Interviewer: How does a small protein hold on to a surface that mixes charged helices with a loop rich in proline and glycine? That is the problem with this alphaproteobacterial antitoxin Xre/MbcA/ParS-like toxin-binding domain-containing protein.

The target sequence is MLAAFLDDIREGDMIAPRRMAERLRLPMTRLSRLAHLNRNTMTTHPGSPAVQAKLGEIARIIARAADLAGDEGKAIIWFKHQPLPGFGKTPEELVEDGHADIVIEDLDRMAAGVYS

The starting minibinder is MTEEEILKKARKAFREEFDKNLEPVGIKVEKVTAYFDEDGGERYLGANFLFKNKKTKKSLSFDYYRYADPSKDKPVVDEEQLKELAKDVKKVLE

This is the structural model for those sequences.
């Protein structure tokens, strides 16, 4: 089962941008920048495929982190505040910079495990 | 200013900011460490904070990184960033 985070940010079968912003404790303008969306588009056309795809990528990053940590709150703190070793930027900063791929690779390594 | 003096200043600033924002809600910053390190030829300030809620007994260890140039006396501690971190720590440790 996916982490409860995904359930918490949905209304029906779609991500509700306002619920996602509230859960992350980010203003809507910050969420739109993070997702590389126009704020007006995000608020007036939340169900559009473009909005759902961009918010969905971020939401899945957090949900995967929550599964690995066993705690949604720790995943949100990790995403917003914990810089990735070797990059000196948080997952939020990397995603905002257009480098969600780096964050996803890091999650893939954590999920694959680490030798001693 | 020497690196050791910068690190002492940073630890004091971290503790003051966290005490201000977290002590009223029963969360203690039990440990603050600070160090300079390097990666890929860039130096950065690293720190580790251990937070503990005395009431719920929950704790969180958190690693903090910022790129820094210690030779320029650049501000090492961003109070606004630490204030935002403290808000989230409060929620996690409730």
């Amino acid at each position: 089962m996916l982490a409860a985070f995904l359930d918490d940010i949905r209304e029906g079968d779609m991500i509700a941008p306002r619920r996602m912003a509230e859960r992350l404790r980010l203003p809507m303008t910050r969420l739109s920048r993070l997702a590389h969306l126009n704020r007006n588009t995000m608020t007036t056309h939340p169900g559009s495929p473009a909005v759902q795809a961009k918010l969905g990528e971020i939401a899945r990053i957090i949900a995967r982190a929550a599964d690995l940590a066993g705690d949604e709150g720790k995943a949100i703190i990790w995403f917003k505040h914990q810089p990735l070793p070797g990059f000196g930027k948080t997952p939020e900063e990397l995603v905002e910079d257009g480098h969600a791929d780096i964050v996803i690779e890091d999650l893939d390594r954590m999920a694959a495990g680490v030798y001693s | 200013m020497t690196e050791e003096e910068i690190l002492k200043k940073a630890r004091k600033a971290f503790r003051e900011e966290f005490d201000k924002n977290l002590e009223p809600v029963g969360i203690k910053v039990e440990k603050v460490t600070a160090y300079f390190d390097e990666d890929g030829g860039e130096r950065y300030l690293g720190a580790n904070f251990l937070f503990k809620n005395k009431k719920t007994k929950k704790s969180l260890s958190f690693d903090y990184y910022r790129y820094a140039d210690p030779s320029k006396d650049k501000p090492v501690v961003d109070e606004e960033q630490l204030k935002e971190l403290a808000k989230d720590v409060k929620k996690v440790l409730e």

Designer: It has to match charges while covering the nonpolar patches. Every structure and outcome here is computed, not measured. Initially, the binder's third strand and second helix lie against target I77 and H81, with binder D88 forming salt bridges to target R25 and K80.

Interviewer: What does the first step, L85N/V89T, do?

Designer: It is predicted to be damaging. In the binder's second helix, L85 rests against target H81 and V89 grazes target I77. Making both polar probably weakens that patch, and no reliable complex is modelled.

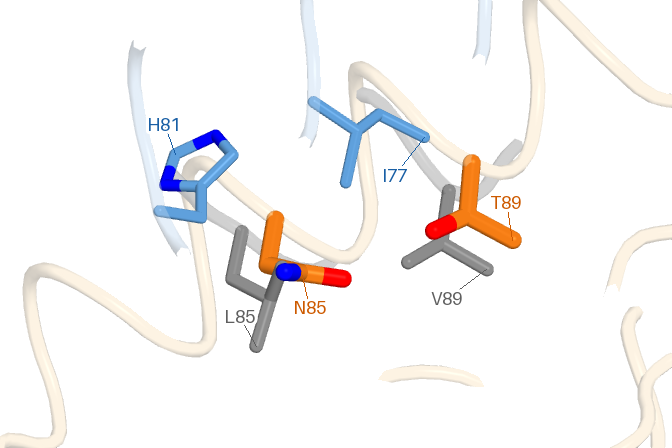
L85N/V89T near target I77 and H81, with old side chains gray, new ones orange and target residues blue. These views use one predicted model apiece and draw its polar contacts as dashes; some don't hold up in repeat predictions, and the text doesn't count them.

Interviewer: And D88Y/K91R?

Designer: Computed binding goes down, with no dependable pose. Tyrosine cannot supply the charge behind binder D88's salt bridges, though replacing K91, which lies against target R25, may also matter.

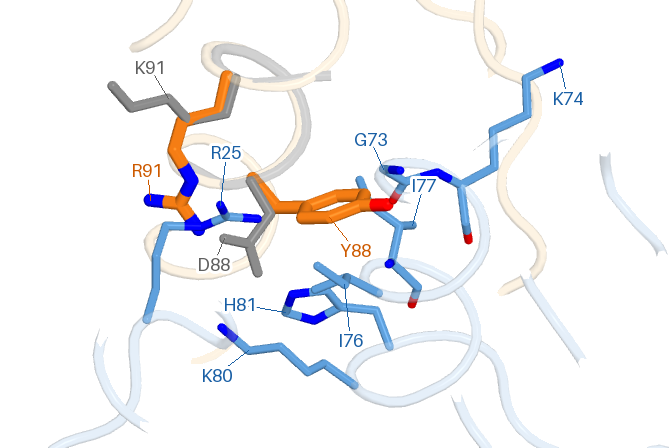
D88Y/K91R overlaid on the parent pose near target R25, K80 and H81.

Interviewer: How about F62Y/Y64I/D88E?

Designer: It comes out behind in the prediction, and its placement is uncertain. Binder F62 covers target I77, H81 and Q82, while Y64 has no steady partner. The added hydroxyl or the longer acid might fit poorly.

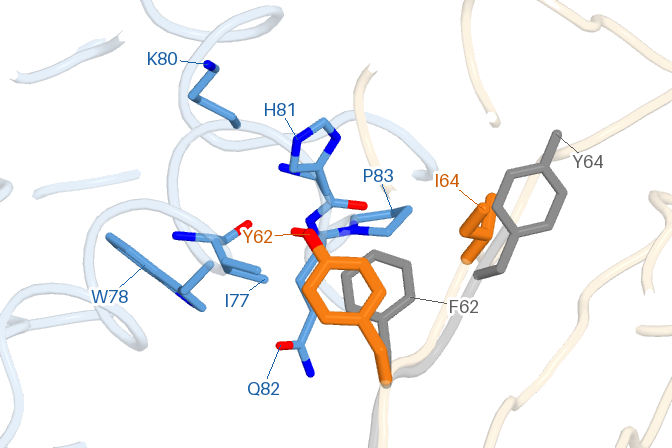
F62Y/Y64I overlaid on the parent pose near target I77, H81 and Q82.

Interviewer: What happens with Y65W/E84K/D88L?

Designer: A predicted loss, without a credible pose. Binder Y65 sits on target P83, and E84 brushes target H81. Removing two acids near a basic surface is a plausible cause.

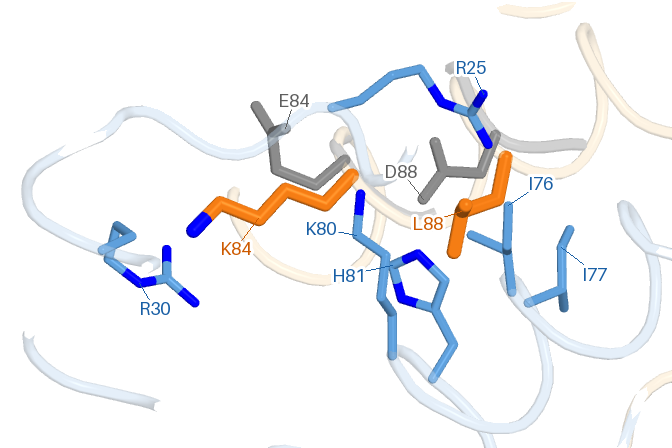
D88L/E84K overlaid on the parent pose near target R25, R30 and K80.

Interviewer: And Y67L/D88Y?

Designer: It is predicted to bind more weakly, again with no settled placement. Binder Y67 only skims target G88, so I suspect the missing aspartate.

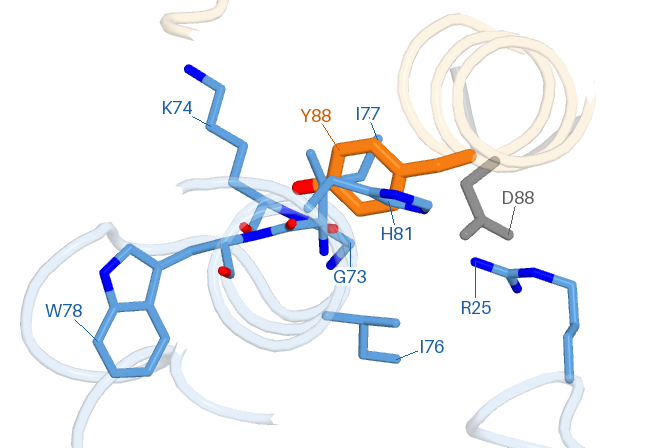
D88Y overlaid on the parent pose near target R25, I77 and H81.

Interviewer: What about D39A/G40R?

Designer: A large predicted gain, making this the parent. Binder position 39, on the first strand, trades contact with target G86 for P85. In the adjoining loop, where glycine had no steady contact, R40 lies on target F87 and pairs with E105, despite target R109 nearby. Binder Y64 also reaches target P83, and Q81 hydrogen-bonds to target E93. The broader grip probably helps, but neither substitution can take sole credit.

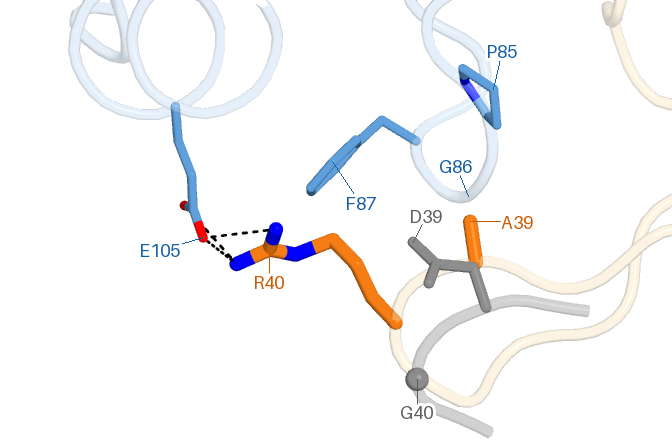
D39A/G40R near target P85, F87 and E105, with the old binder overlaid on the new pose.

Interviewer: How does Y44W/K91H fare?

Designer: Computed binding drops. On the binder's second strand, the larger ring at 44 moves from target P85 to F87 and G88, while H91 adds a hydrogen bond to target R25. Losing binder R40's salt bridge and A39's packing may outweigh that.

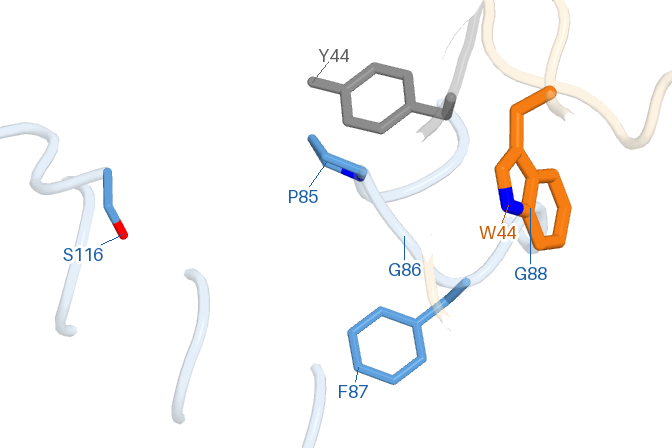
Y44W near target P85, F87 and G88.

Interviewer: And A13L/R66K?

Designer: It falls far behind in the prediction. Binder position 13 has no steady contact either way. Binder R66 bonds to target E93 and the backbone of G88, but lysine keeps neither, perhaps because it lacks arginine's broad hydrogen-bonding group. R40's salt bridge also disappears.

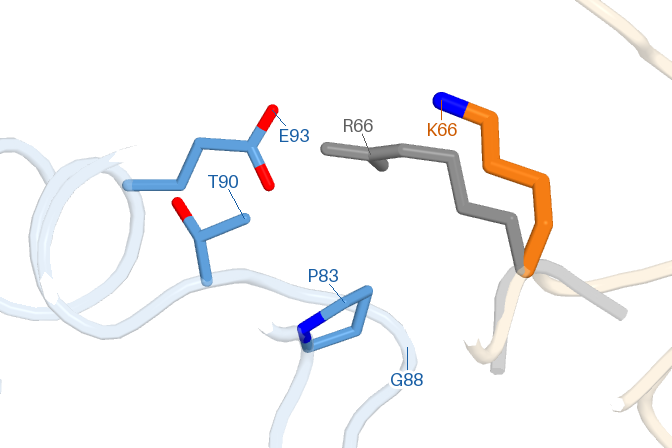
R66K near target G88 and E93.

Interviewer: What does Y44K/D88N do?

Designer: It is predicted to be severely damaging. Binder K44 loses the ring's contact with target P85. Neutral N88 hydrogen-bonds to target R25 and H81 but forfeits both salt bridges. Either loss could be responsible.

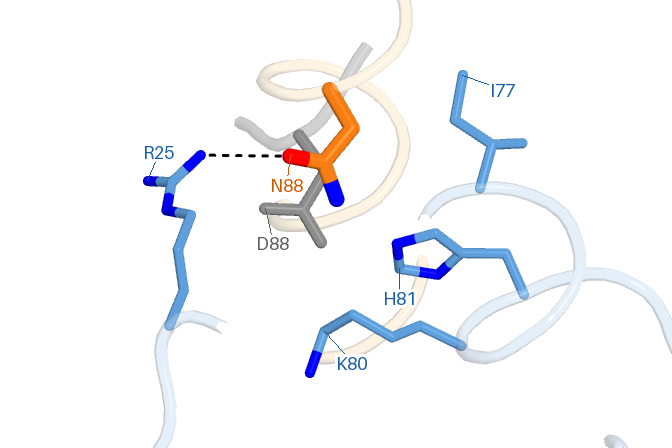
D88N near target R25, K80 and H81.

Interviewer: And R40E/D63E/L85M?

Designer: A predicted loss. Binder E40 gives up target F87 and E105 for a hydrogen bond to S116. Binder E63 mostly withdraws from target Q82, while M85 stays on target H81. The charge reversal is a likely contributor.

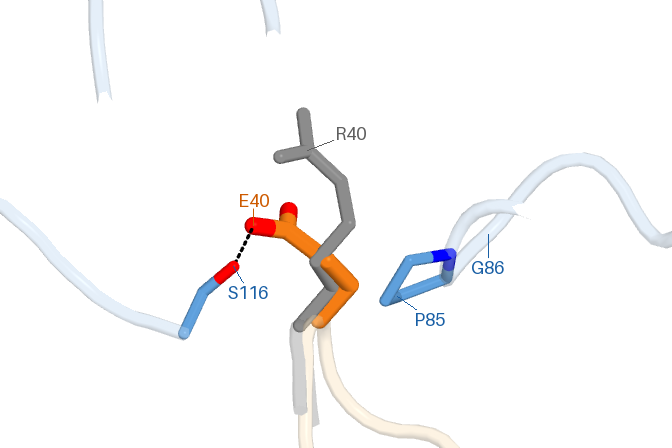
R40E near target P85, G86 and S116, with the old binder overlaid on the new pose.

Interviewer: What about L60Y/K91N?

Designer: Computed binding goes down sharply. Binder position 60 still meets target K74 and I77, and 91 still meets target R25, so local contacts explain little. Farther away, binder R40 loses its salt bridge and Y64 leaves target P83.

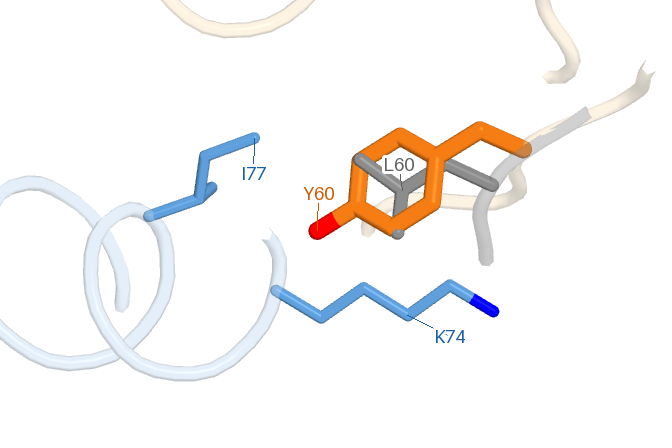
L60Y near target K74 and I77.

Interviewer: How does Y44W/D63N/Q81R fare?

Designer: It is predicted to be advantageous and becomes the parent. Binder W44 spreads across target G86, F87 and G88, where glycines leave room for a flat ring. Binder N63 adds a backbone hydrogen bond with target Q82, and R81 turns a hydrogen bond with target E93 into a salt bridge. Tryptophan also appeared in a losing step, so its own contribution is unclear.

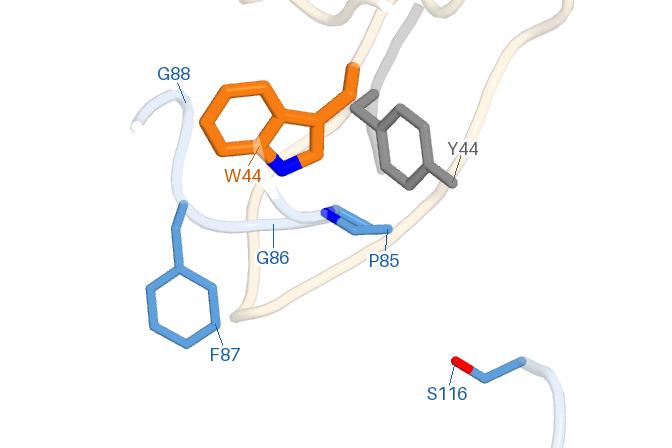
Y44W near target G86, F87 and G88.

Interviewer: And S59K/F62Q/D88N?

Designer: A large predicted loss, with no trustworthy pose. Binder S59 only grazes target K74, though lysine there might repel it. Removing both F62's ring and D88's charge seems the likelier cause.

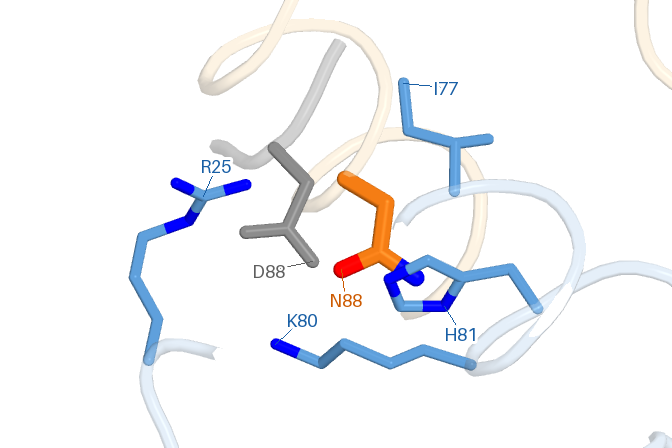
D88N overlaid on the parent pose near target R25, K80 and H81.

Interviewer: What happens with F62Q/E84A?

Designer: It is predicted to bind more weakly. Binder Q62 keeps target I77 and hydrogen-bonds to Q82, but no longer covers H81. Alanine also removes the salt bridge that binder E84 makes with target R30 in this parent.

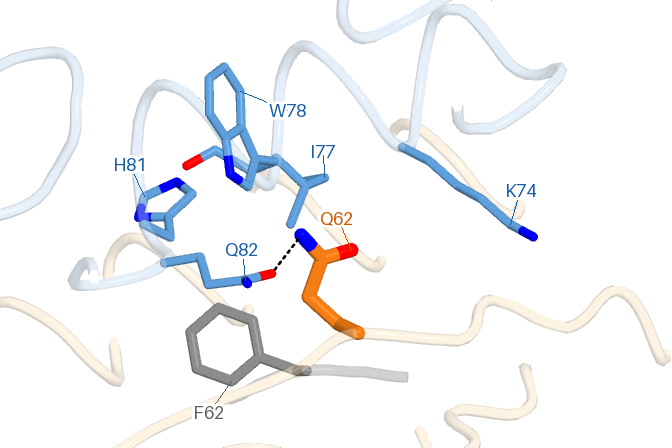
F62Q near target I77, H81 and Q82.

Interviewer: And R81P/E84L?

Designer: It comes out behind in the prediction. The binder's second helix loses its salt bridges to target E93 and R30, and proline may strain it. Binder R66 picks up target E93, apparently without making up the difference.

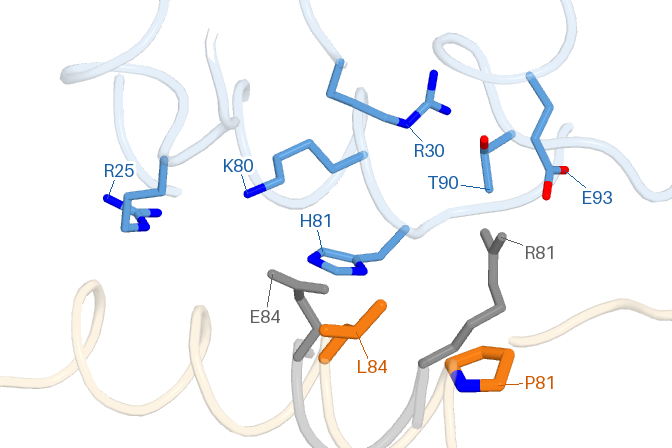
E84L/R81P near target R30 and E93.

Interviewer: What about F62L/Y64I?

Designer: Computed binding falls steeply. Binder L62 keeps target I77 and Q82 but loses H81, and I64 scarcely reaches target P83. These smaller side chains seem unable to cover what the rings did.

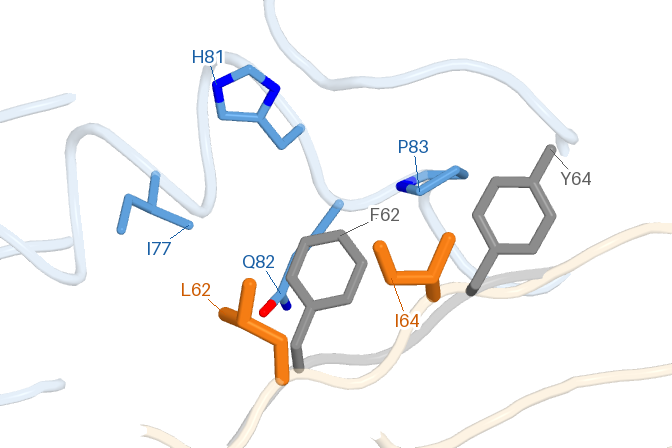
F62L/Y64I near target I77, H81, Q82 and P83.

Interviewer: And K57G/K91H?

Designer: It is predicted to bind more tightly and becomes the parent. Binder position 57 has no steady contact before or after, and 91 stays against target R25, so contacts don't explain the gain. Less positive charge might help, but H91 and N91 both appeared in losing steps.

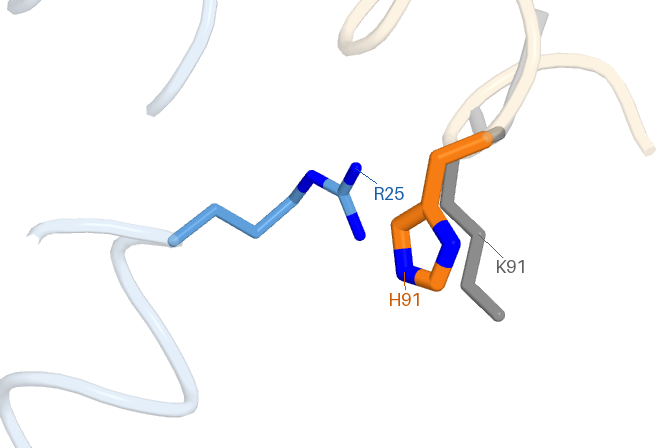
K91H beside target R25.

Interviewer: What does K83R/K87E do?

Designer: It is predicted to be very damaging. Binder position 83 has no steady contact, and 87 only brushes target R25, whichever its charge. The effect may be indirect, as binder N63 loses target Q82 and W44 loses target G86.

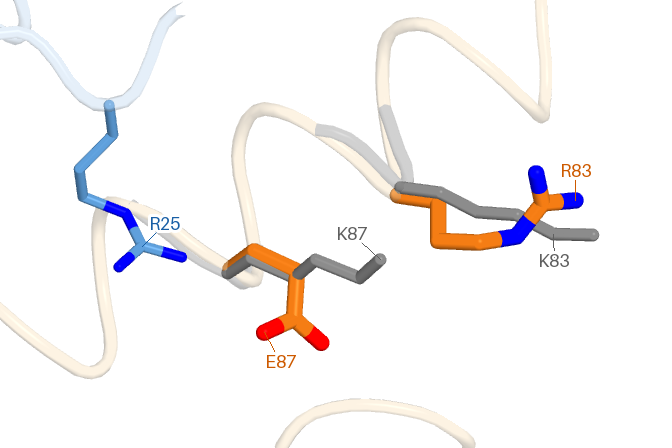
K87E/K83R near target R25.

Interviewer: Which design is best overall?

Designer: The one carrying D39A/G40R/Y44W/K57G/D63N/Q81R/K91H, which has a confidently modelled interface and comes out far ahead of the start in the prediction.

Its sequence is MTEEEILKKARKAFREEFDKNLEPVGIKVEKVTAYFDEARGERWLGANFLFKNKKTGKSLSFNYYRYADPSKDKPVVDEERLKELAKDVKHVLE

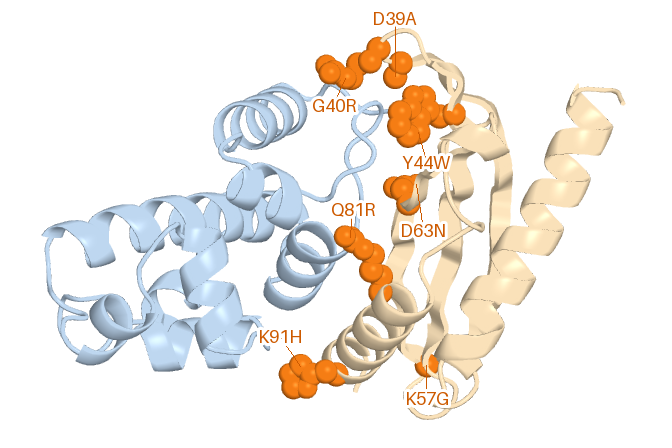
The final complex, with target pale blue, binder pale orange and side chains that differ from the start as orange spheres.

Interviewer: So what does this target want?

Designer: The predictions favor an aromatic ring at binder position 62 over target I77, H81 and Q82, flanked by nonpolar L60, L85 and V92. Along the target's loop, they favor binder rings at 44, 64 and 65, N63 against target Q82, and R40 against target G86 and F87. R40's salt bridge to target E105 is absent from the final model.

They also favor matched charges on the binder's second helix: D88 for target R25 and K80, E84 for target R30, and R81 for target E93. They argue against replacing binder D88 or F62, reversing R40's charge, or swapping R66 for lysine. Since substitutions always came in groups, each of these single-position preferences remains an inference.